# Designing a nanobody against HspQ

The nanobody covers a patch of the bacterial heat shock protein HspQ where strands bearing aromatic and aliphatic side chains lie beside a helix and several loops, some greasy and some polar.

Target sequence: MKTAKFAIGQVVRHRLFSFRGIIFDVDPQFANTEEWYQSIPAEVRPNKDQPFYHLLAENSETEYIAYVSEQNLLEDDSDEPVRHPQIRDLFDRRPDGHYEPKRQSRH

Starting nanobody: QVQLQESGGGLVEAGGSLRLSCLGSGLTAAINTMGWFRQAPGKEREFVASIDRILGRTNYADSVKGRFTISRDNAKNTVYLQMSSLKPEDTAVYYCAGNLYDGRQVWGQGTQVTVSS

The predicted pose of the binder on its target:
Amino acid sequence: MKTAKFAIGQVVRHRLFSFRGIIFDVDPQFANTEEWYQSIPAEVRPNKDQPFYHLLAENSETEYIAYVSEQNLLEDDSDEPVRHPQIRDLFDRRPDGHYEPKRQSRH
Amino acid sequence: QVQLQESGGGLVEAGGSLRLSCLGSGLTAAINTMGWFRQAPGKEREFVASIDRILGRTNYADSVKGRFTISRDNAKNTVYLQMSSLKPEDTAVYYCAGNLYDGRQVWGQGTQVTVSS
């Protein structure tokens, strides 16, 4: 699949596990290491030939960066703000609750 | 199975520096994001810094920006936290942690950092 289903700034949640986040980057297909891929149990291992998303993620415990296949993401329509500390550096939150990317770097 | 082990903690005077190390063993490739957290007595554990394996992107809590630097040496399976301009408020047990594919975290045992005034 060449066309990504989700966009940068969109809030998504994981289909199987209890975390969600804001997309800040997209790979057209799997771009992590084979070792990481093989560390996923086979019964939940995603197809490599699809978009993979980098998330500013949160769960009930912490904030981190997650890497998730398109097949495992759902829209998160809750309008609840994501708590990740890096959001302020990368996005402006609009009045309607959507996140719009800032200019990332200059130097 | 992944195991994380911190080292480098100790007693240091305010304004001083320390470098913490987090050595990974086992299936270290299973962890994409590595980070540092800290917990002072009577307080909740708080995020300090993180570094992403794929993008190399770093992230810092506001309280440590400009003073702490996270880095990694993939050949040694080690993540570092260089702490400078230390303050008594930085006194805490510092933990290394990593996240698995499903969001679960792997934690080290912690290393004590004490900053005297």

Numbering runs sequentially along each chain rather than following an antibody scheme. All structures and binding effects here come from computation, not experiment. Each variant is made from, and compared with, the working design, meaning the best one so far.

## CDR1 and CDR2 against the helix and strands

The first variant changes T to N at position 28 and N to F at position 32 in CDR1, plus R to L at position 53 in CDR2. By the model it is more likely to bind, and it becomes the working design.

The binder's N32 only grazes HspQ, whereas F32 settles against target F19, W36, Y64, A66 and Y67. Binder N28 reaches target P41, L53 stays peripheral, and nearby binder residues gain contacts with target W36. A phenyl ring among aromatic neighbours is a plausible source of the gain, though the three changes aren't tested separately.

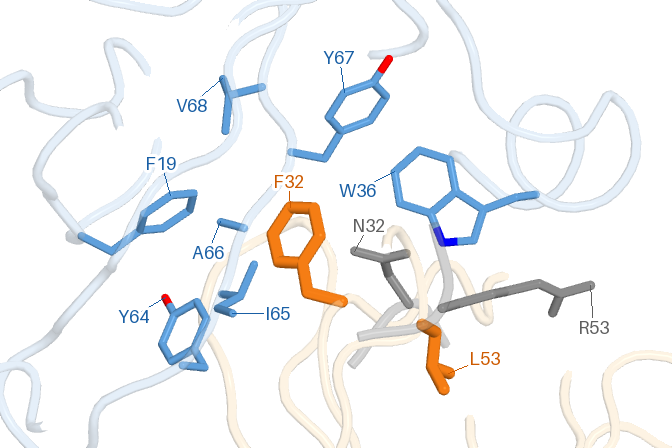
N to F at position 32 and R to L at position 53, with old side chains gray, new ones orange and target residues, including F19, W36 and Y67, blue. Dashes in these pictures mark polar contacts in a single prediction; only those that persist from model to model count as bonds in the text.

Changing T to S at position 58 in CDR2 leaves the modelled likelihood of binding about the same, so T58 stays. Threonine merely brushes target Q86 and serine makes no stable contact, suggesting that the methyl group does little here.

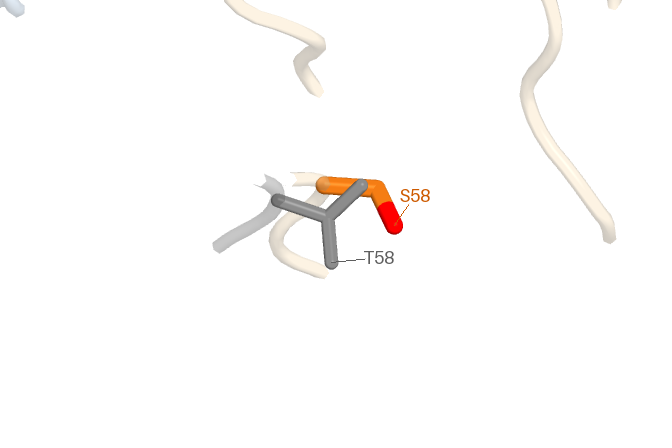
T to S at position 58, with no target residue close enough to draw.

Next door, R to L at position 57 makes binding more likely according to the model, and the change is carried forward. Arginine rests on target F24; leucine keeps that contact and adds target I65. An uncharged, branched side chain probably suits these two hydrophobic partners better.

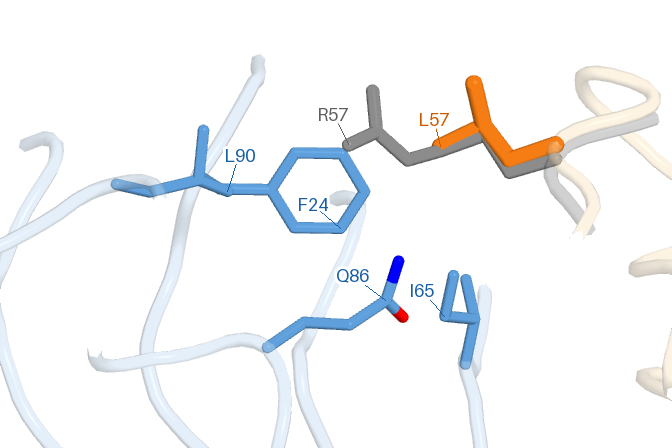
R to L at position 57, with target F24, I65, Q86 and L90.

With A to G at position 30 in CDR1, the model finds the nanobody far less likely to bind. Alanine nestles against target W36, S39 and I40. Glycine keeps the backbone hydrogen bond to S39 but loses the packing, and binder F32 trades target F19 for I65. The methyl seems to fill a useful space against the helix, and glycine may also loosen the loop. A30 stays.

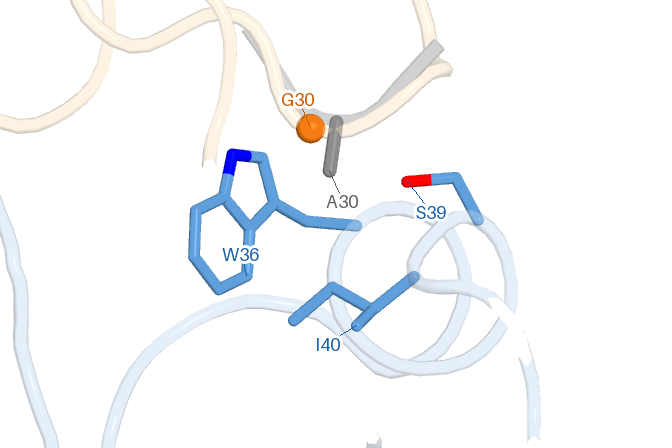
A to G at position 30, beside target W36, S39 and I40.

The next variant pairs N to E at position 28 with I to L at position 54 in CDR2. It is predicted to be less likely to bind and is dropped. Either residue at 28 only skims target S39. Leucine at 54 retains target N32, H54 and Y67 but loses W36, so isoleucine's branching may fit better, although the new charge at 28 could also matter.

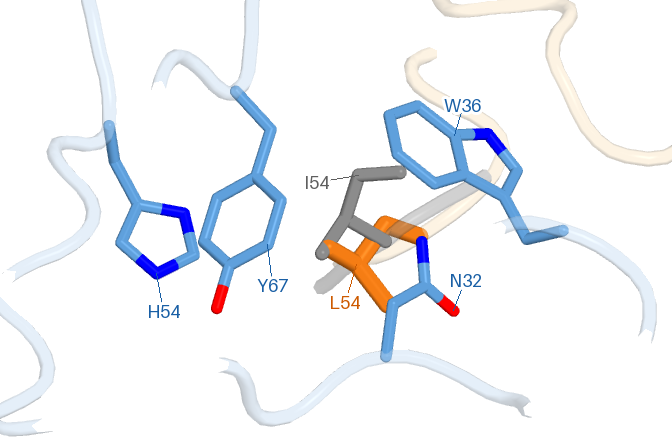
I to L at position 54, among target N32, W36, H54 and Y67.

## CDR3 and its neighbours around the target's loops and Y64

Combining F to I at position 32 with Y to V at position 101 in CDR3 makes binding far less likely in the model. In the working design, which is kept, F32 occupies the aromatic cluster and Y101 lies against target F17 and P41. The variant can't be placed reliably on HspQ, so its contacts are unknown. Removing both rings presumably takes away too much packing surface.

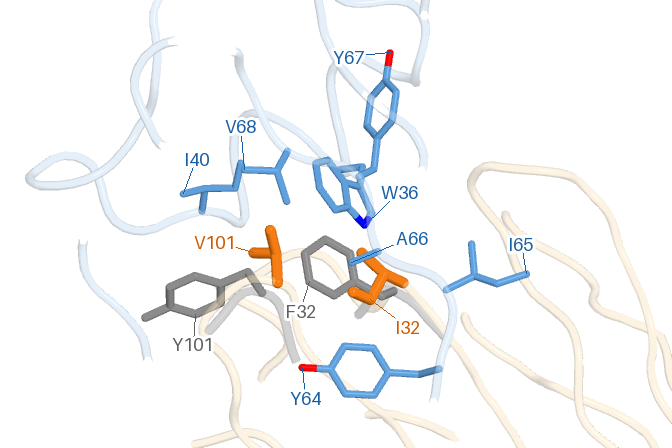
F to I at position 32 and Y to V at position 101, laid onto the earlier design's pose, with target residues including W36, I40 and Y67.

Within CDR3, N to H at position 99 and G to D at position 103 give a variant the model considers far less likely to bind. Neither change is kept.

The local contacts don't explain this. H99 keeps target Y64 and adds T62. Where glycine offers a backbone hydrogen bond to target N59, D103 bonds to target N59 and Y64 and touches F19. Elsewhere, binder L57 loses target I65 and binder Q105 loses target T62. Partly burying a charge or restricting a glycine's backbone might cost more than the new contacts return.

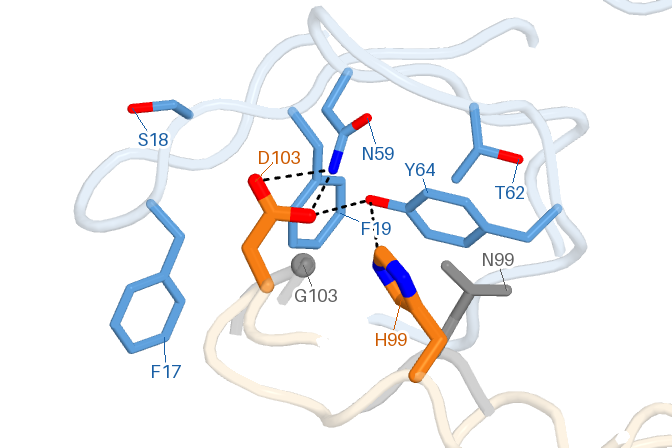
N to H at position 99 and G to D at position 103, near target F19, N59, T62 and Y64.

Now take L to M at position 55 in CDR2, N to R at position 99 and Y to V at position 101. The computed likelihood of binding falls sharply, and the working design stands.

Methionine keeps leucine's contacts with target F24 and H54, and R99 adds a salt bridge to target E61. Valine, however, touches target W36 instead of F17 and P41, and binder L57 and Q105 lose the same contacts as in the previous variant. Losing the tyrosine ring is one suspect, and the salt bridge doesn't rescue the combination.

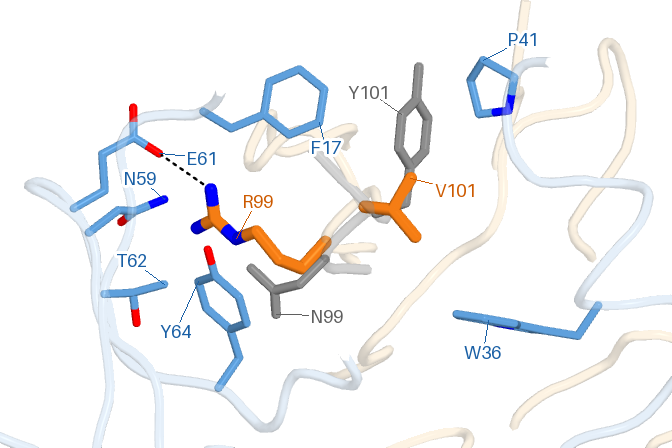
N to R at position 99 and Y to V at position 101, with target residues including F17, W36, P41 and E61.

For T to D at position 33 in CDR1 with N to I at position 99, the model says binding is less likely, so both are set aside. Both positions still touch target Y64, but D33 lacks threonine's hydrogen bond to the backbone of target I65. That loss may be the cost, though I99 could contribute.

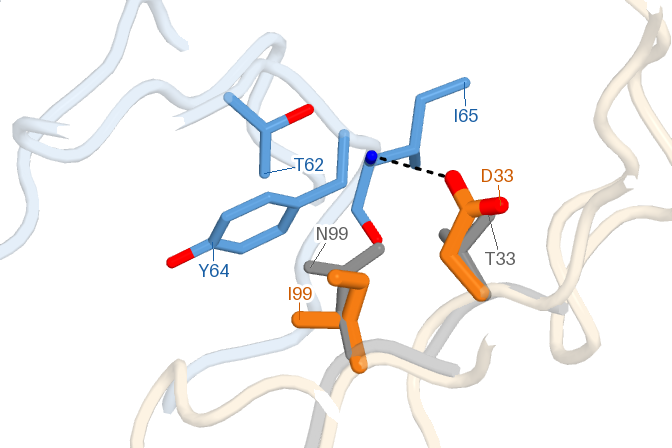
T to D at position 33 and N to I at position 99, beside target T62, Y64 and I65.

## Across the strand face and its rim

Another variant changes D to Y at position 52 in CDR2 and Q to T at position 105 in CDR3. It is far more likely to bind, by the model, and becomes the working design.

D52 touches only target I65. Tyrosine spans target H54, I65 and A66, hydrogen bonding to H54 and the backbone of A66. At 105, glutamine's packing against target T62 gives way to hydrogen bonds with target N59 and T62 and contact with E61. Binder A29 and A30 also gain backbone bonds to target S39, while L55 loses target F24 and L57 loses target I65. Both new side chains combine packing with a hydroxyl, which appears to suit this partly polar surface, but this variant can't divide the credit.

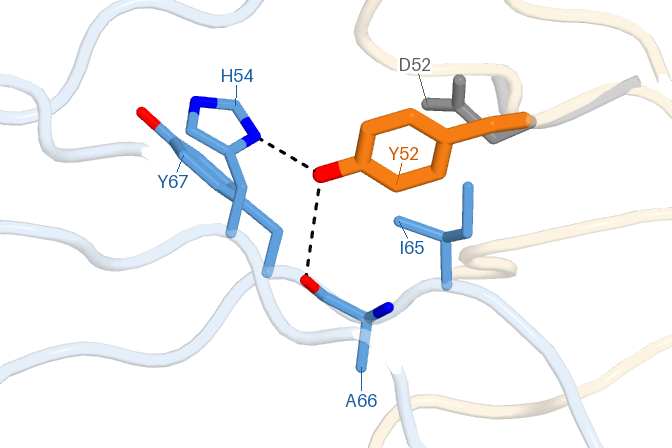
D to Y at position 52, with target H54, I65, A66 and Y67.

Changing N to W at position 28, F to M at position 32 and N to Y at position 99 leaves the nanobody far less likely to bind, as modelled, and none is adopted. W28 finds no lasting partner, while Y99 keeps asparagine's contacts with target T62 and Y64. M32 holds target A66 and Y67 but gives up F19, W36 and Y64, and CDR1 loses its bonds to the backbone of target S39. A flexible chain probably fills the aromatic cluster less well than a ring.

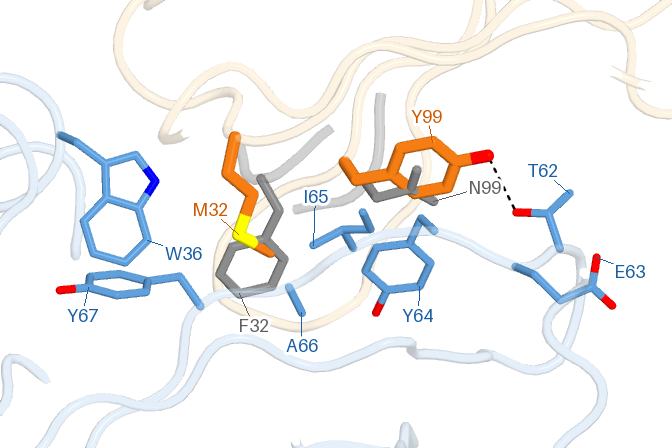
F to M at position 32 and N to Y at position 99, near target W36, T62, Y64 and Y67.

N to H at position 59 in CDR2 makes no appreciable difference to the predicted chance of binding. Both side chains lean on target Q86, so histidine seems to offer nothing new, and the binder keeps N59.

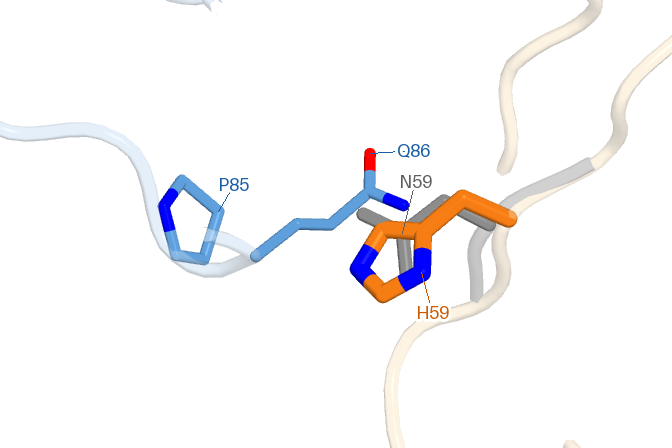
N to H at position 59, beside target P85 and Q86.

With Y to M at position 101 and R to A at position 104 in CDR3, binding becomes far less likely by the model, and the pair is discarded. Position 104 hardly reaches target N59 either way. Y101 sits against target F17, P41 and V44, whereas methionine only brushes that patch. As with valine, the missing ring is a likely cause, though removing arginine's charge may count too.

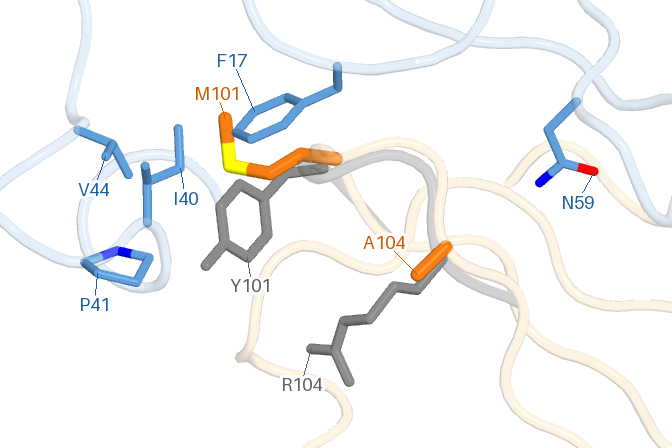
Y to M at position 101 and R to A at position 104, with target F17, I40, P41, V44 and N59.

## Binder position 52 and the CDR1 edge

The next variant has N to T at position 28, Y to D at position 52 and T to R at position 105. The model rates it far less likely to bind, so the working design is unchanged. T28 gains packing against target S39, but D52 keeps only target I65. R105 touches target T62 without threonine's hydrogen bonds, and the binder's framework residues F37 and W107 lose their hold on that loop. The loss plausibly comes from removing both hydroxyl-bearing anchors.

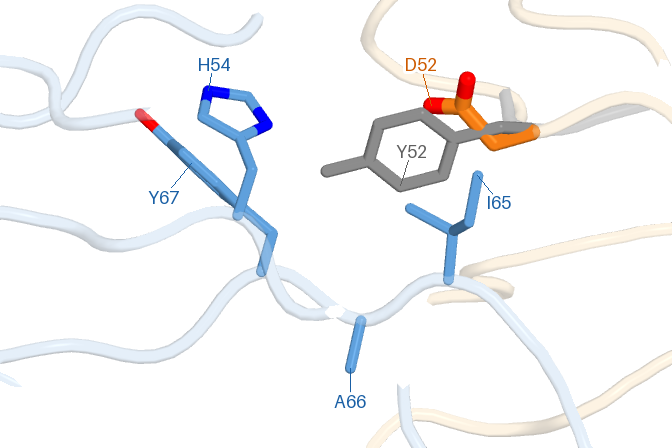
Y to D at position 52, facing target H54, I65, A66 and Y67.

Combining N to T at position 28 and Y to D at position 52 with T to S at position 33 lowers the modelled likelihood of binding, and the variant isn't kept. Position 28 stays marginal, D52 again reaches only target I65, and S33 loses threonine's packing against target Y64 and its bond to the I65 backbone. The drop is smaller than the previous one, perhaps because binder T105 remains.

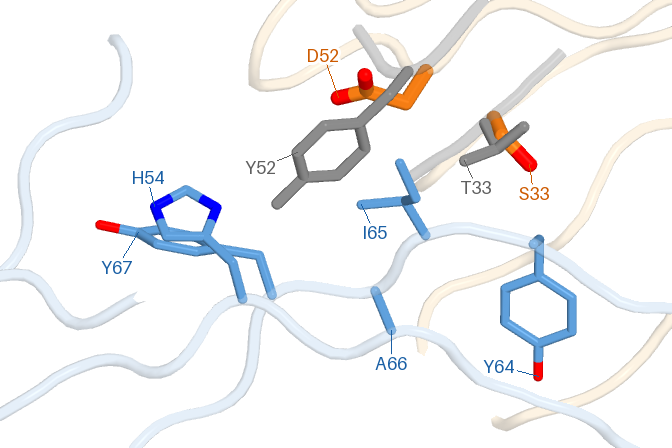
Y to D at position 52 and T to S at position 33, with target H54, Y64, I65, A66 and Y67.

A variant with L to V at position 27, A to L at position 29 and Y to S at position 52 comes out far less likely to bind in the model and is dropped. Position 27 has no stable contact before or after. Serine keeps only target I65, suggesting that a hydroxyl needs tyrosine's reach here. The nanobody also shifts: CDR1 loses backbone bonds to target S39, including the one from position 29, and to W36, while picking up target E35. The bulkier L29 may contribute to that movement.

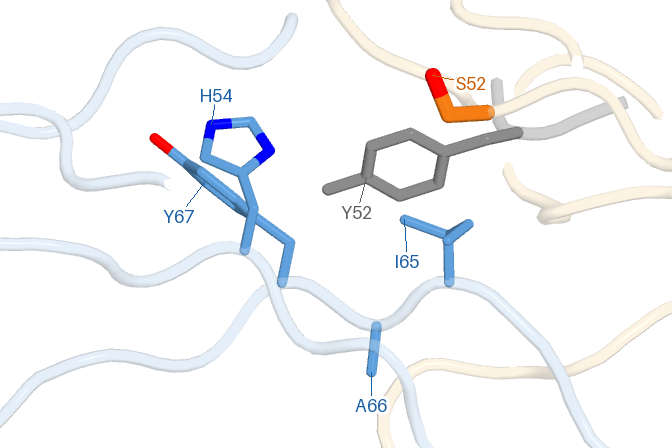
Y to S at position 52, near target H54, I65, A66 and Y67.

## The whole interface

The best design overall is far more likely to bind than the starting nanobody, by the model, and its interface is predicted with confidence. It carries the new residues N28, F32, Y52, L53, L57 and T105.

Final sequence: QVQLQESGGGLVEAGGSLRLSCLGSGLNAAIFTMGWFRQAPGKEREFVASIYLILGLTNYADSVKGRFTISRDNAKNTVYLQMSSLKPEDTAVYYCAGNLYDGRTVWGQGTQVTVSS

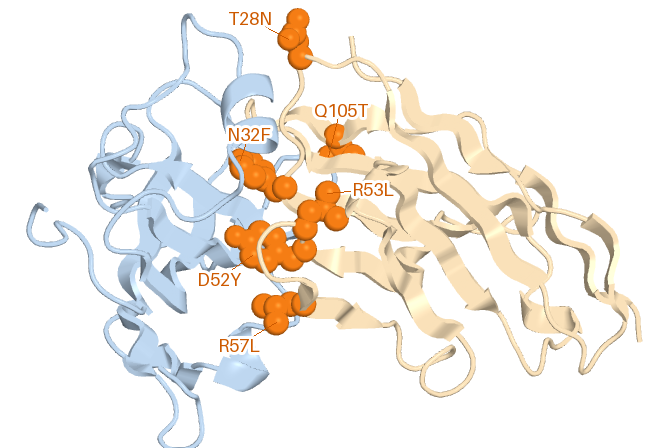
The whole final complex, with HspQ pale blue, the nanobody pale orange and side chains that differ from the start as orange spheres.

The predictions favor three aromatic anchors on the binder: F32 in the cluster around target W36 and Y64, Y52 reaching target H54 and the A66 backbone, and Y101 on target F17, P41 and V44. Around them they favor aliphatic packing, with A30 against the helix, I54 beside target W36 and L57 on target F24. Small polar side chains complete the fit, T33 bonding to the target's I65 backbone and T105 to target N59 and T62. Of these preferences, only A30 and L57 rest on single changes; the others are inferred from combinations.

They disfavor glycine at binder position 30 and variants that replace the anchor rings with nonaromatic side chains. The binder's N99 and G103 are best left alone, although they are only ever changed alongside other positions, and the substitutions tried at 58 and 59 gain nothing. An extra salt bridge or hydrogen bond is not enough to make predicted binding more likely on this surface.